The target was a bacterial RelE/ParE family toxin from a type II toxin-antitoxin system.

Target sequence: MQQRPQHLDLAMTYSAYREIEMVPQDAVEHVSQAILALADDPCPEGAVMLEDARGCYYLAVDGWYILYHLSEGMDSLTILGVLDGPEHTVH

Starting minibinder sequence: SISDLALILAAFLKLAFVLEEAKEPVEKEVNYGGNIYSLSYDPKEDSSEVELEKDGKIRKAIPRGNTLRLSVIDKNGKEEVYTFKLI

Folding the sequences together gives this model.
Amino acid sequence: MQQRPQHLDLAMTYSAYREIEMVPQDAVEHVSQAILALADDPCPEGAVMLEDARGCYYLAVDGWYILYHLSEGMDSLTILGVLDGPEHTVH
Amino acid sequence: SISDLALILAAFLKLAFVLEEAKEPVEKEVNYGGNIYSLSYDPKEDSSEVELEKDGKIRKAIPRGNTLRLSVIDKNGKEEVYTFKLI
Repeated sequence: MQQRPQHLDLAMTYSAYREIEMVPQDAVEHVSQAILALADDPCPEGAVMLEDARGCYYLAVDGWYILYHLSEGMDSLTILGVLDGPEHTVH
Repeated sequence: SISDLALILAAFLKLAFVLEEAKEPVEKEVNYGGNIYSLSYDPKEDSSEVELEKDGKIRKAIPRGNTLRLSVIDKNGKEEVYTFKLI
């Protein structure tokens, strides 16, 4: 039985919401699972803090990068983007 | 479980465009990823839903204003709910 630590208020920007549309069928469930899991563990193994953007992190899932912001009080988390990685990007 | 919530979230994110700009009631079934989802929209109630009934569980994603409600009802009728904001 898994104990439930804290539960952050999760938000998603409309741009991130639209970007998930581009995630293919074989990755979209895994990406969605990772997003929901961030509300219970905002700094999972593999999350990388961005040096040039305060409070921002990314997490790579199946070659897709989930960009998110974690508030200073660590009580809210906002999904800012879901970006195709180098091996998936066409341009 | 988080897997069930993620499944219906993923389906909502990929299929909700079918309900965009609807001016009339919508009720249809869509095959996505080997699962048959029920999509509905009632403009009178301004309510929409993406639903999957599979393996004895009912999974729903329901937008309300600027929030999205995900729920899973298991074989025993127990409900797990997750809600988040769209901004």

All structures and changes in binding described here were predicted, not measured.

## Candidate 1: A10H

Binder A10, in the first helix, sat against target V28 and E29. Relative to the template (the best design so far, here the start), A10H was predicted to strongly disfavor complex formation. No reliable binding mode emerged, suggesting that an imidazole ring could not fit where a methyl group had.

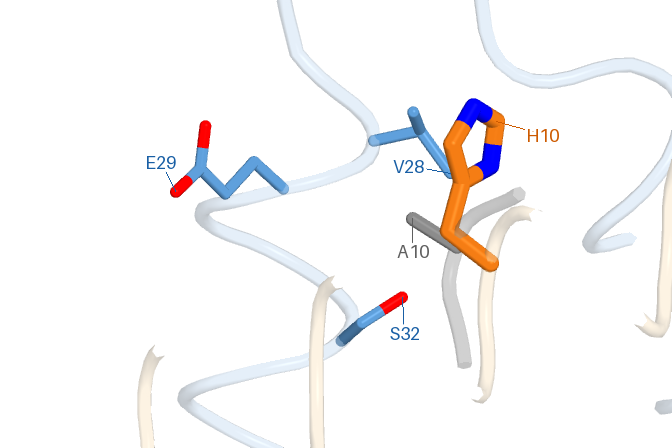
A10H beside target V28, E29 and S32, with the old side chain gray, the new one orange and target residues blue. In every panel, a dashed line is a polar contact in that particular model; only those that persist from model to model count as bonds in the text.

## Candidate 2: L13F

One helical turn along, binder L13 touched target Y17 and I20. Predicted affinity after L13F stood far above the template's. Phenylalanine kept both contacts and added target M12, probably filling this hydrophobic patch more completely. L13F joined the template.

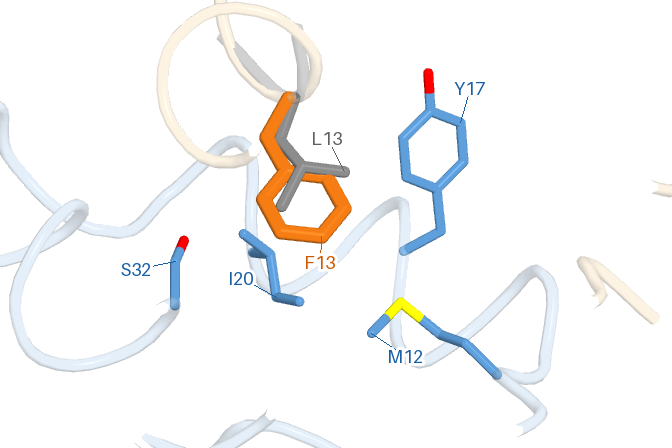
L13F with target M12, Y17, I20 and S32.

## Candidate 3: K14R

Binder K14 hydrogen-bonded to the backbone of target E21 and V23 and lay against V28. Introducing K14R was expected to weaken binding greatly. Arginine only grazed target E21, V23 and Q25. It kept the charge, but its broad, flat tip apparently could not reproduce lysine's hydrogen bonds.

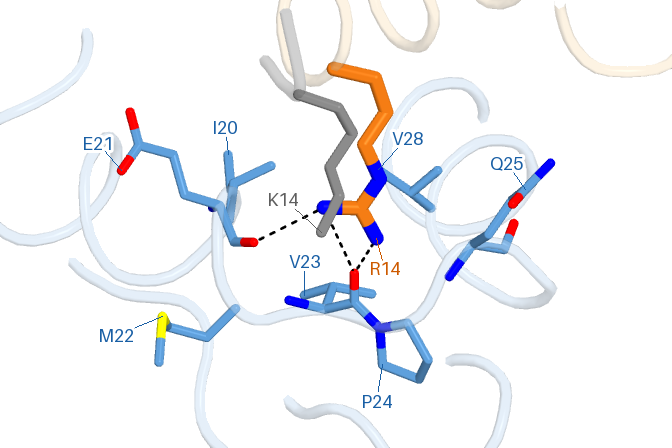
K14R with target I20 through Q25, and V28.

## Candidate 4: I2W and L7Y

Early in the binder's first helix, I2 touched target L36 and A37, and L7 touched target E29. The I2W/L7Y variant was predicted to bind less tightly than the template. Both positions kept their partners, tryptophan added target H7, A39 and D40, and binder Y82 gained a hydrogen bond to the target's L8 backbone. These extra contacts did not explain the decline.

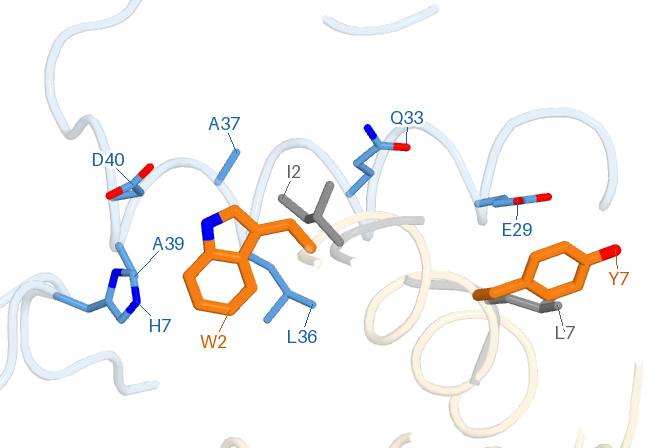
I2W and L7Y with target residues including H7, E29, L36, A37 and D40.

## Candidate 5: K14T

K14T put a short, branched residue in place of the binder lysine that reached the backbone of target E21 and V23. Modeling suggested a large loss of affinity, with no dependable placement on the target. Threonine was probably too short. Together with K14R, this pointed to a need for both lysine's reach and its compact tip.

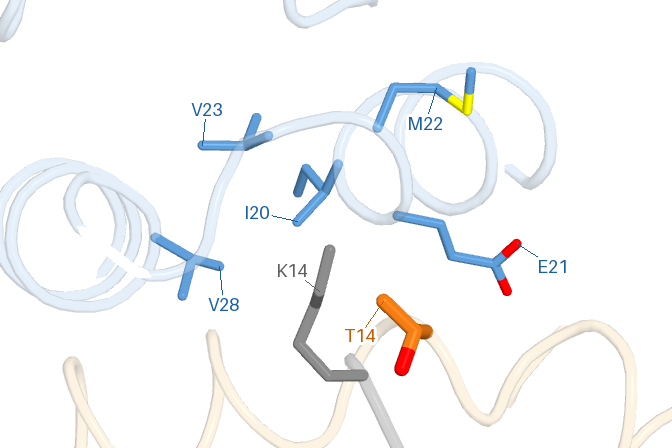
K14T laid onto the earlier design's pose, near target E21, V23 and V28.

## Candidate 6: F12Y and G33H

The binder's helical F12 rested on target Y17, while its loop residue G33 just brushed target Q25. Relative to the template, F12Y with G33H was predicted to disfavor complex formation. Tyrosine still met Y17 and histidine settled against Q25, so the contacts offered no clear cause, and neither mutation was tested alone.

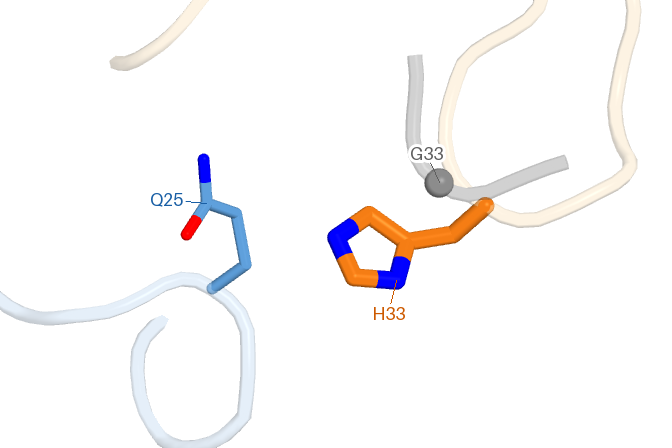
G33H beside target Q25.

## Candidate 7: L9T and L86A

Binder L9, in the first helix, touched target S32 and L36, and binder L86, in the last strand, touched target Y14. Computed affinity after L9T and L86A fell far below the template's. The complex could not be modeled with confidence. Shrinking both leucines plausibly removed hydrophobic packing, though their shares could not be separated.

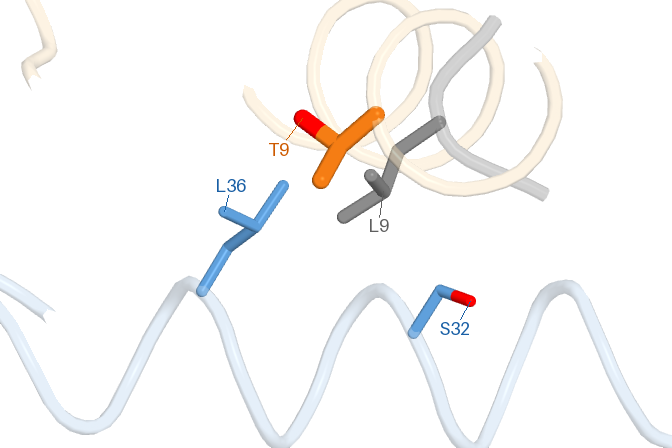
L9T with target S32 and L36.

## Candidate 8: A6E

Binder A6 faced the target helix at S32 and Q33. With A6E introduced, binding was predicted to weaken sharply. No convincing complex remained. As at binder position 10, the helices probably lay too close for a larger side chain, and burying a charge may have added to the cost.

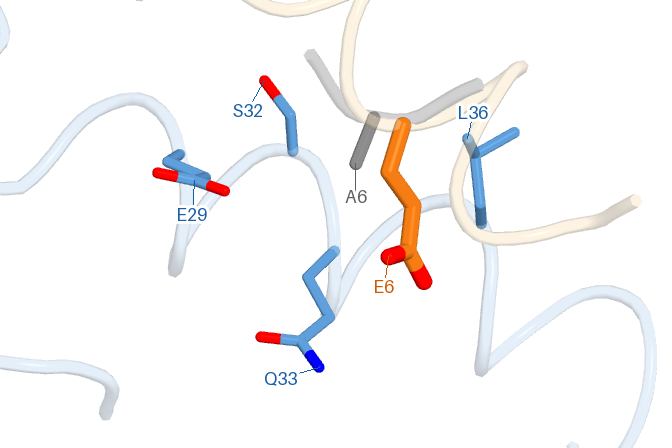
A6E with target E29, S32, Q33 and L36.

## Candidate 9: Y32R

Y32, on the binder's first strand, leaned against target Q25. The Y32R variant was expected to bind less tightly than the template. Arginine made only glancing contact with Q25, suggesting that the aromatic ring gave this target loop a better surface to rest on.

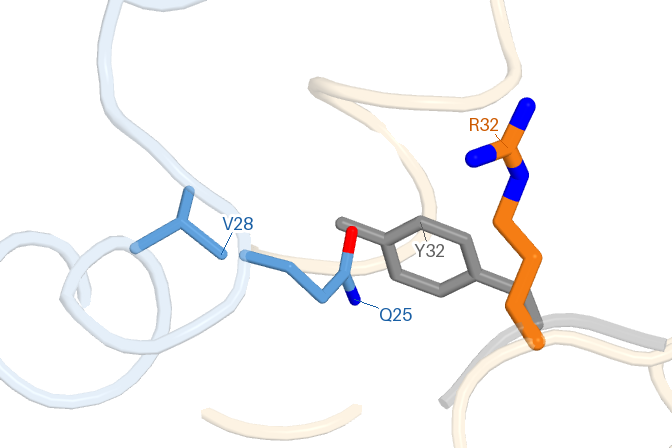
Y32R near target Q25 and V28.

## Candidate 10: I87F

The binder's last residue, I87, touched target A11 and T13 and formed backbone hydrogen bonds with target M12 and Y14. Modeling suggested that I87F cost the binder much of its affinity. The bound arrangement became uncertain, perhaps because the ring disturbed a strand pairing that suited beta-branched isoleucine.

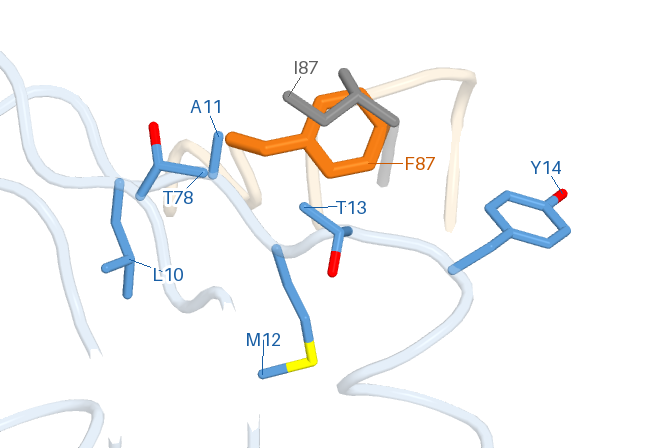
I87F laid onto the earlier design's pose, beside target L10 through Y14, and T78.

## Candidate 11: A16L and K85V

The binder's helical A16 scarcely reached target Y17, while its K85 paired backbones with target L10 and M12 and touched A11. Compared with the template, A16L with K85V was computed to heavily disfavor complex formation. No trustworthy pose was found. Leucine may have crowded the interface, or the lysine side chain may have mattered, but the cause remained unresolved.

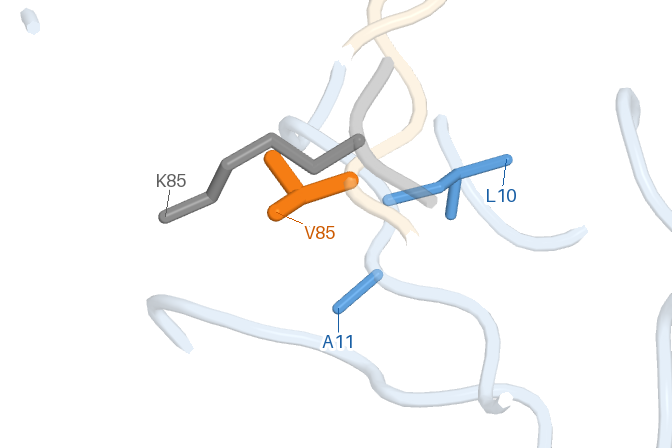
K85V with target L10 and A11.

## Candidate 12: P63R

P63, on the binder's fourth strand, had no consistent contact with the target. Predicted affinity after P63R rose far above the template's. Arginine lay against target Y17, possibly making a cation-pi interaction with the ring. Binder N66 also gained a hydrogen bond to target Y14, and binder Y82 and F84 picked up target D40 and A11, respectively. Removing proline may have helped the sheet settle. P63R was carried forward.

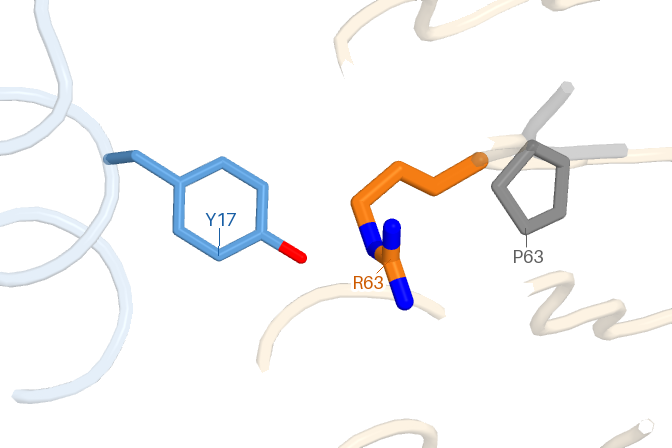
P63R beside target Y17.

## Candidate 13: L86G and I87W

Binder L86 now touched target Y14 and Y17, while binder I87 met target T13 and paired with the M12 and Y14 backbone. Introducing L86G and I87W was predicted to weaken binding severely. Glycine only skimmed target A11 and M12, and tryptophan lay on M12 and Y17 without the backbone bonds. Binder F17 gained a contact, but N66 lost its hydrogen bond and Y82 some packing. Together, the mutations seemed to unseat the strand's end.

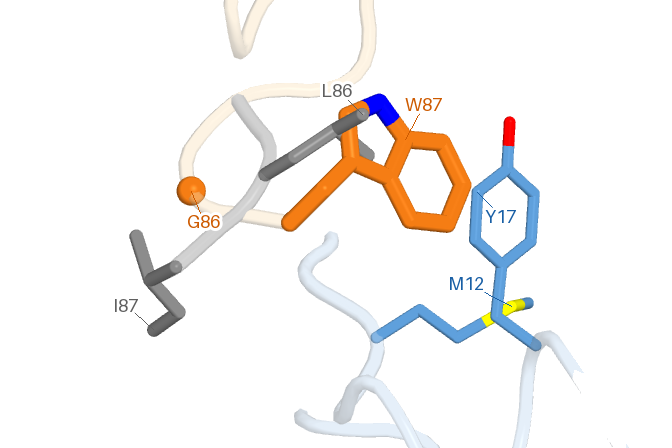
L86G and I87W near target M12 and Y17, with the old binder laid onto the new pose.

## Candidate 14: L86W

L86W enlarged the binder leucine beside target Y14 and Y17. This variant was expected to bind far less tightly than the template. Tryptophan kept both partners and added target M12, but binder N66 lost its bond to target Y14, binder F84 lost target A11, and binder Y82 traded target D40 for H7. The bulky ring probably displaced its neighbors.

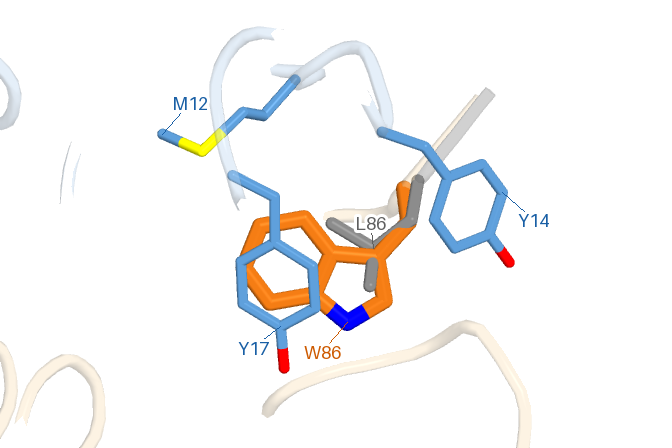
L86W with target M12, Y14 and Y17.

## Candidate 15: L9P

L9P replaced the binder leucine resting on target S32 and L36. Modeling indicated a large drop in affinity. Proline kept S32 but lost L36, and new contacts from binder I2 and K14 to target Q33 and E21 did not compensate. Proline likely strained the helix and, like threonine earlier, lacked leucine's hydrophobic reach.

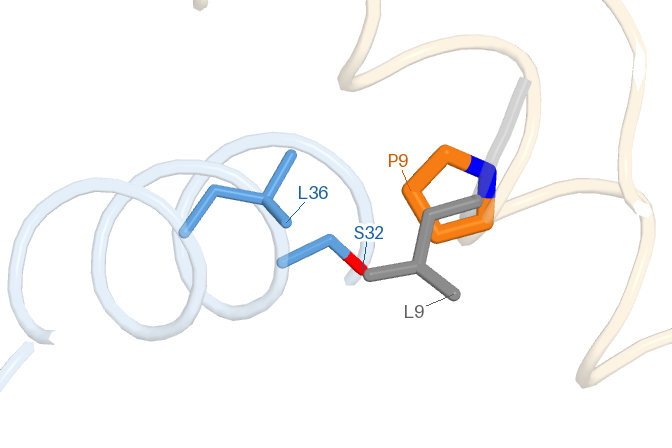
L9P with target S32 and L36.

## Candidate 16: G33Q and L70V

Binder G33 lay at the fringe of target Q25, and binder L70, on the fifth strand, touched target L36. Relative to the template, G33Q with L70V was predicted to favor complex formation. The contacts did not show why: glutamine hardly met Q25, and valine made no lasting target contact. Both entered the template, with neither individually credited.

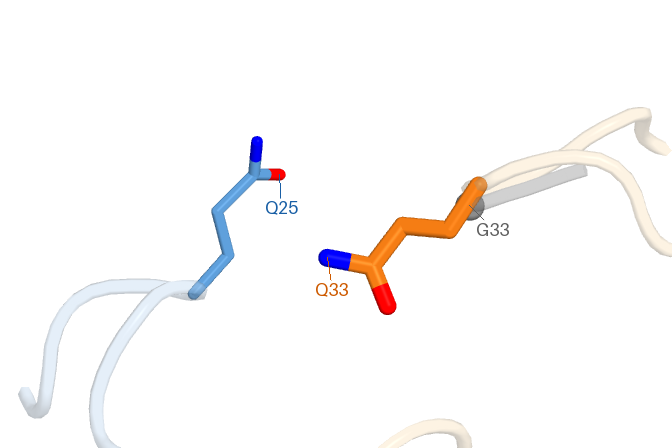
G33Q near target Q25.

## Candidate 17: I73K

I73, also on the binder's fifth strand, had no regular partner on the target. Computed affinity after I73K stood about level with the template's. Lysine found no partner either, as expected for a position outside the interface. The mutation was not kept.

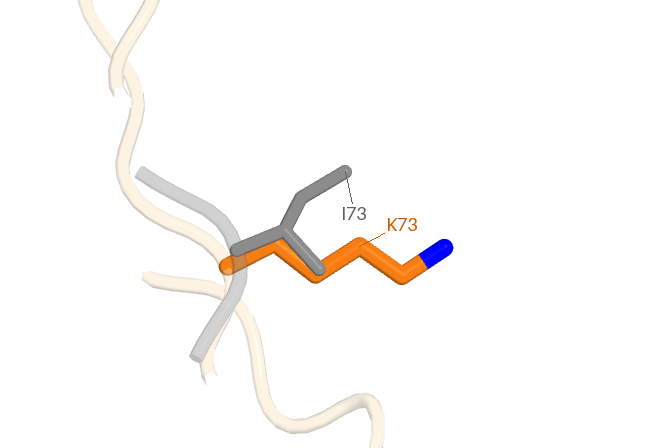
I73K, with no target residue close enough to draw.

## Candidate 18: F84W

F84, in the binder's last strand, nestled among target L10, A11, M12, I35 and L36. With F84W introduced, binding was predicted to stay about the same. Tryptophan kept those partners, while binder L5 and L68 gained contacts with target L36 and Y17, respectively. The pocket apparently accepted either ring, and the template retained phenylalanine.

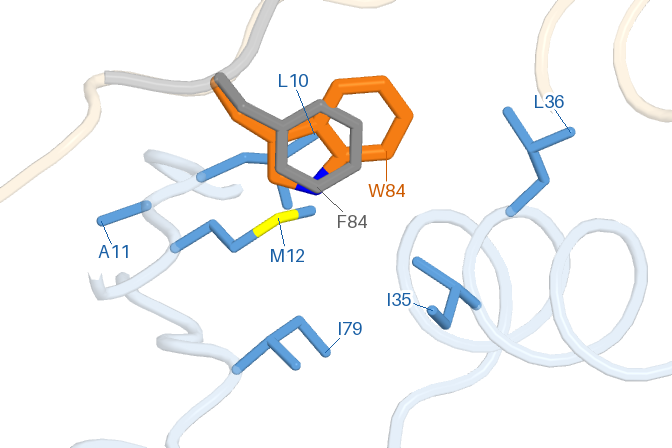
F84W among target L10, A11, M12, I35, L36 and I79.

## The best design

Candidate 16 was the best overall, carrying L13F, G33Q, P63R and L70V. It was predicted to bind far better than the start, with a confidently modeled interface.

Final sequence: SISDLALILAAFFKLAFVLEEAKEPVEKEVNYQGNIYSLSYDPKEDSSEVELEKDGKIRKAIRRGNTLRVSVIDKNGKEEVYTFKLI

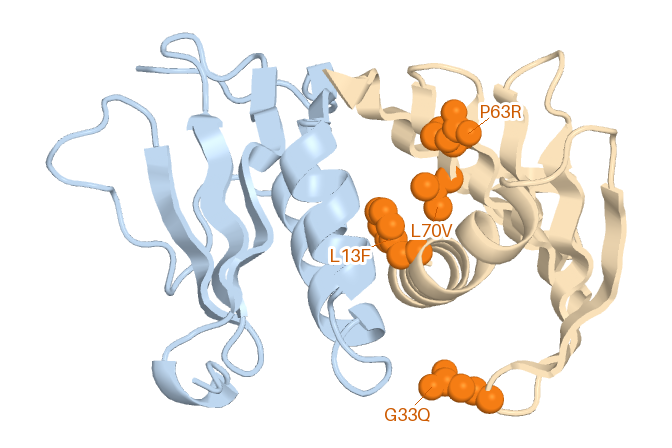
The final complex, with the target pale blue, the binder pale orange and side chains that differ from the start as orange spheres.

## What this target wanted

The predictions favored a closely fitted helix beside a paired strand. On the binder's helix, that meant small alanines at 6 and 10, leucine at 9 against target L36, phenylalanine at 13 against target M12, Y17 and I20, and lysine at 14 to bond with the target backbone.

On the binder's last strand, positions 85 and 87 paired with the target backbone from L10 to Y14, supported by Y82, phenylalanine or tryptophan at 84, and medium-sized aliphatic side chains at 86 and 87. Elsewhere, the models preferred arginine at binder position 63 against target Y17, and tyrosine at 32 against target Q25.

They argued against bulk at binder positions 6 and 10, proline at 9, replacing K14 even with arginine, and large rings at 86 or 87. Extra contacts alone did not ensure better predicted binding, especially when existing hydrogen bonds were lost.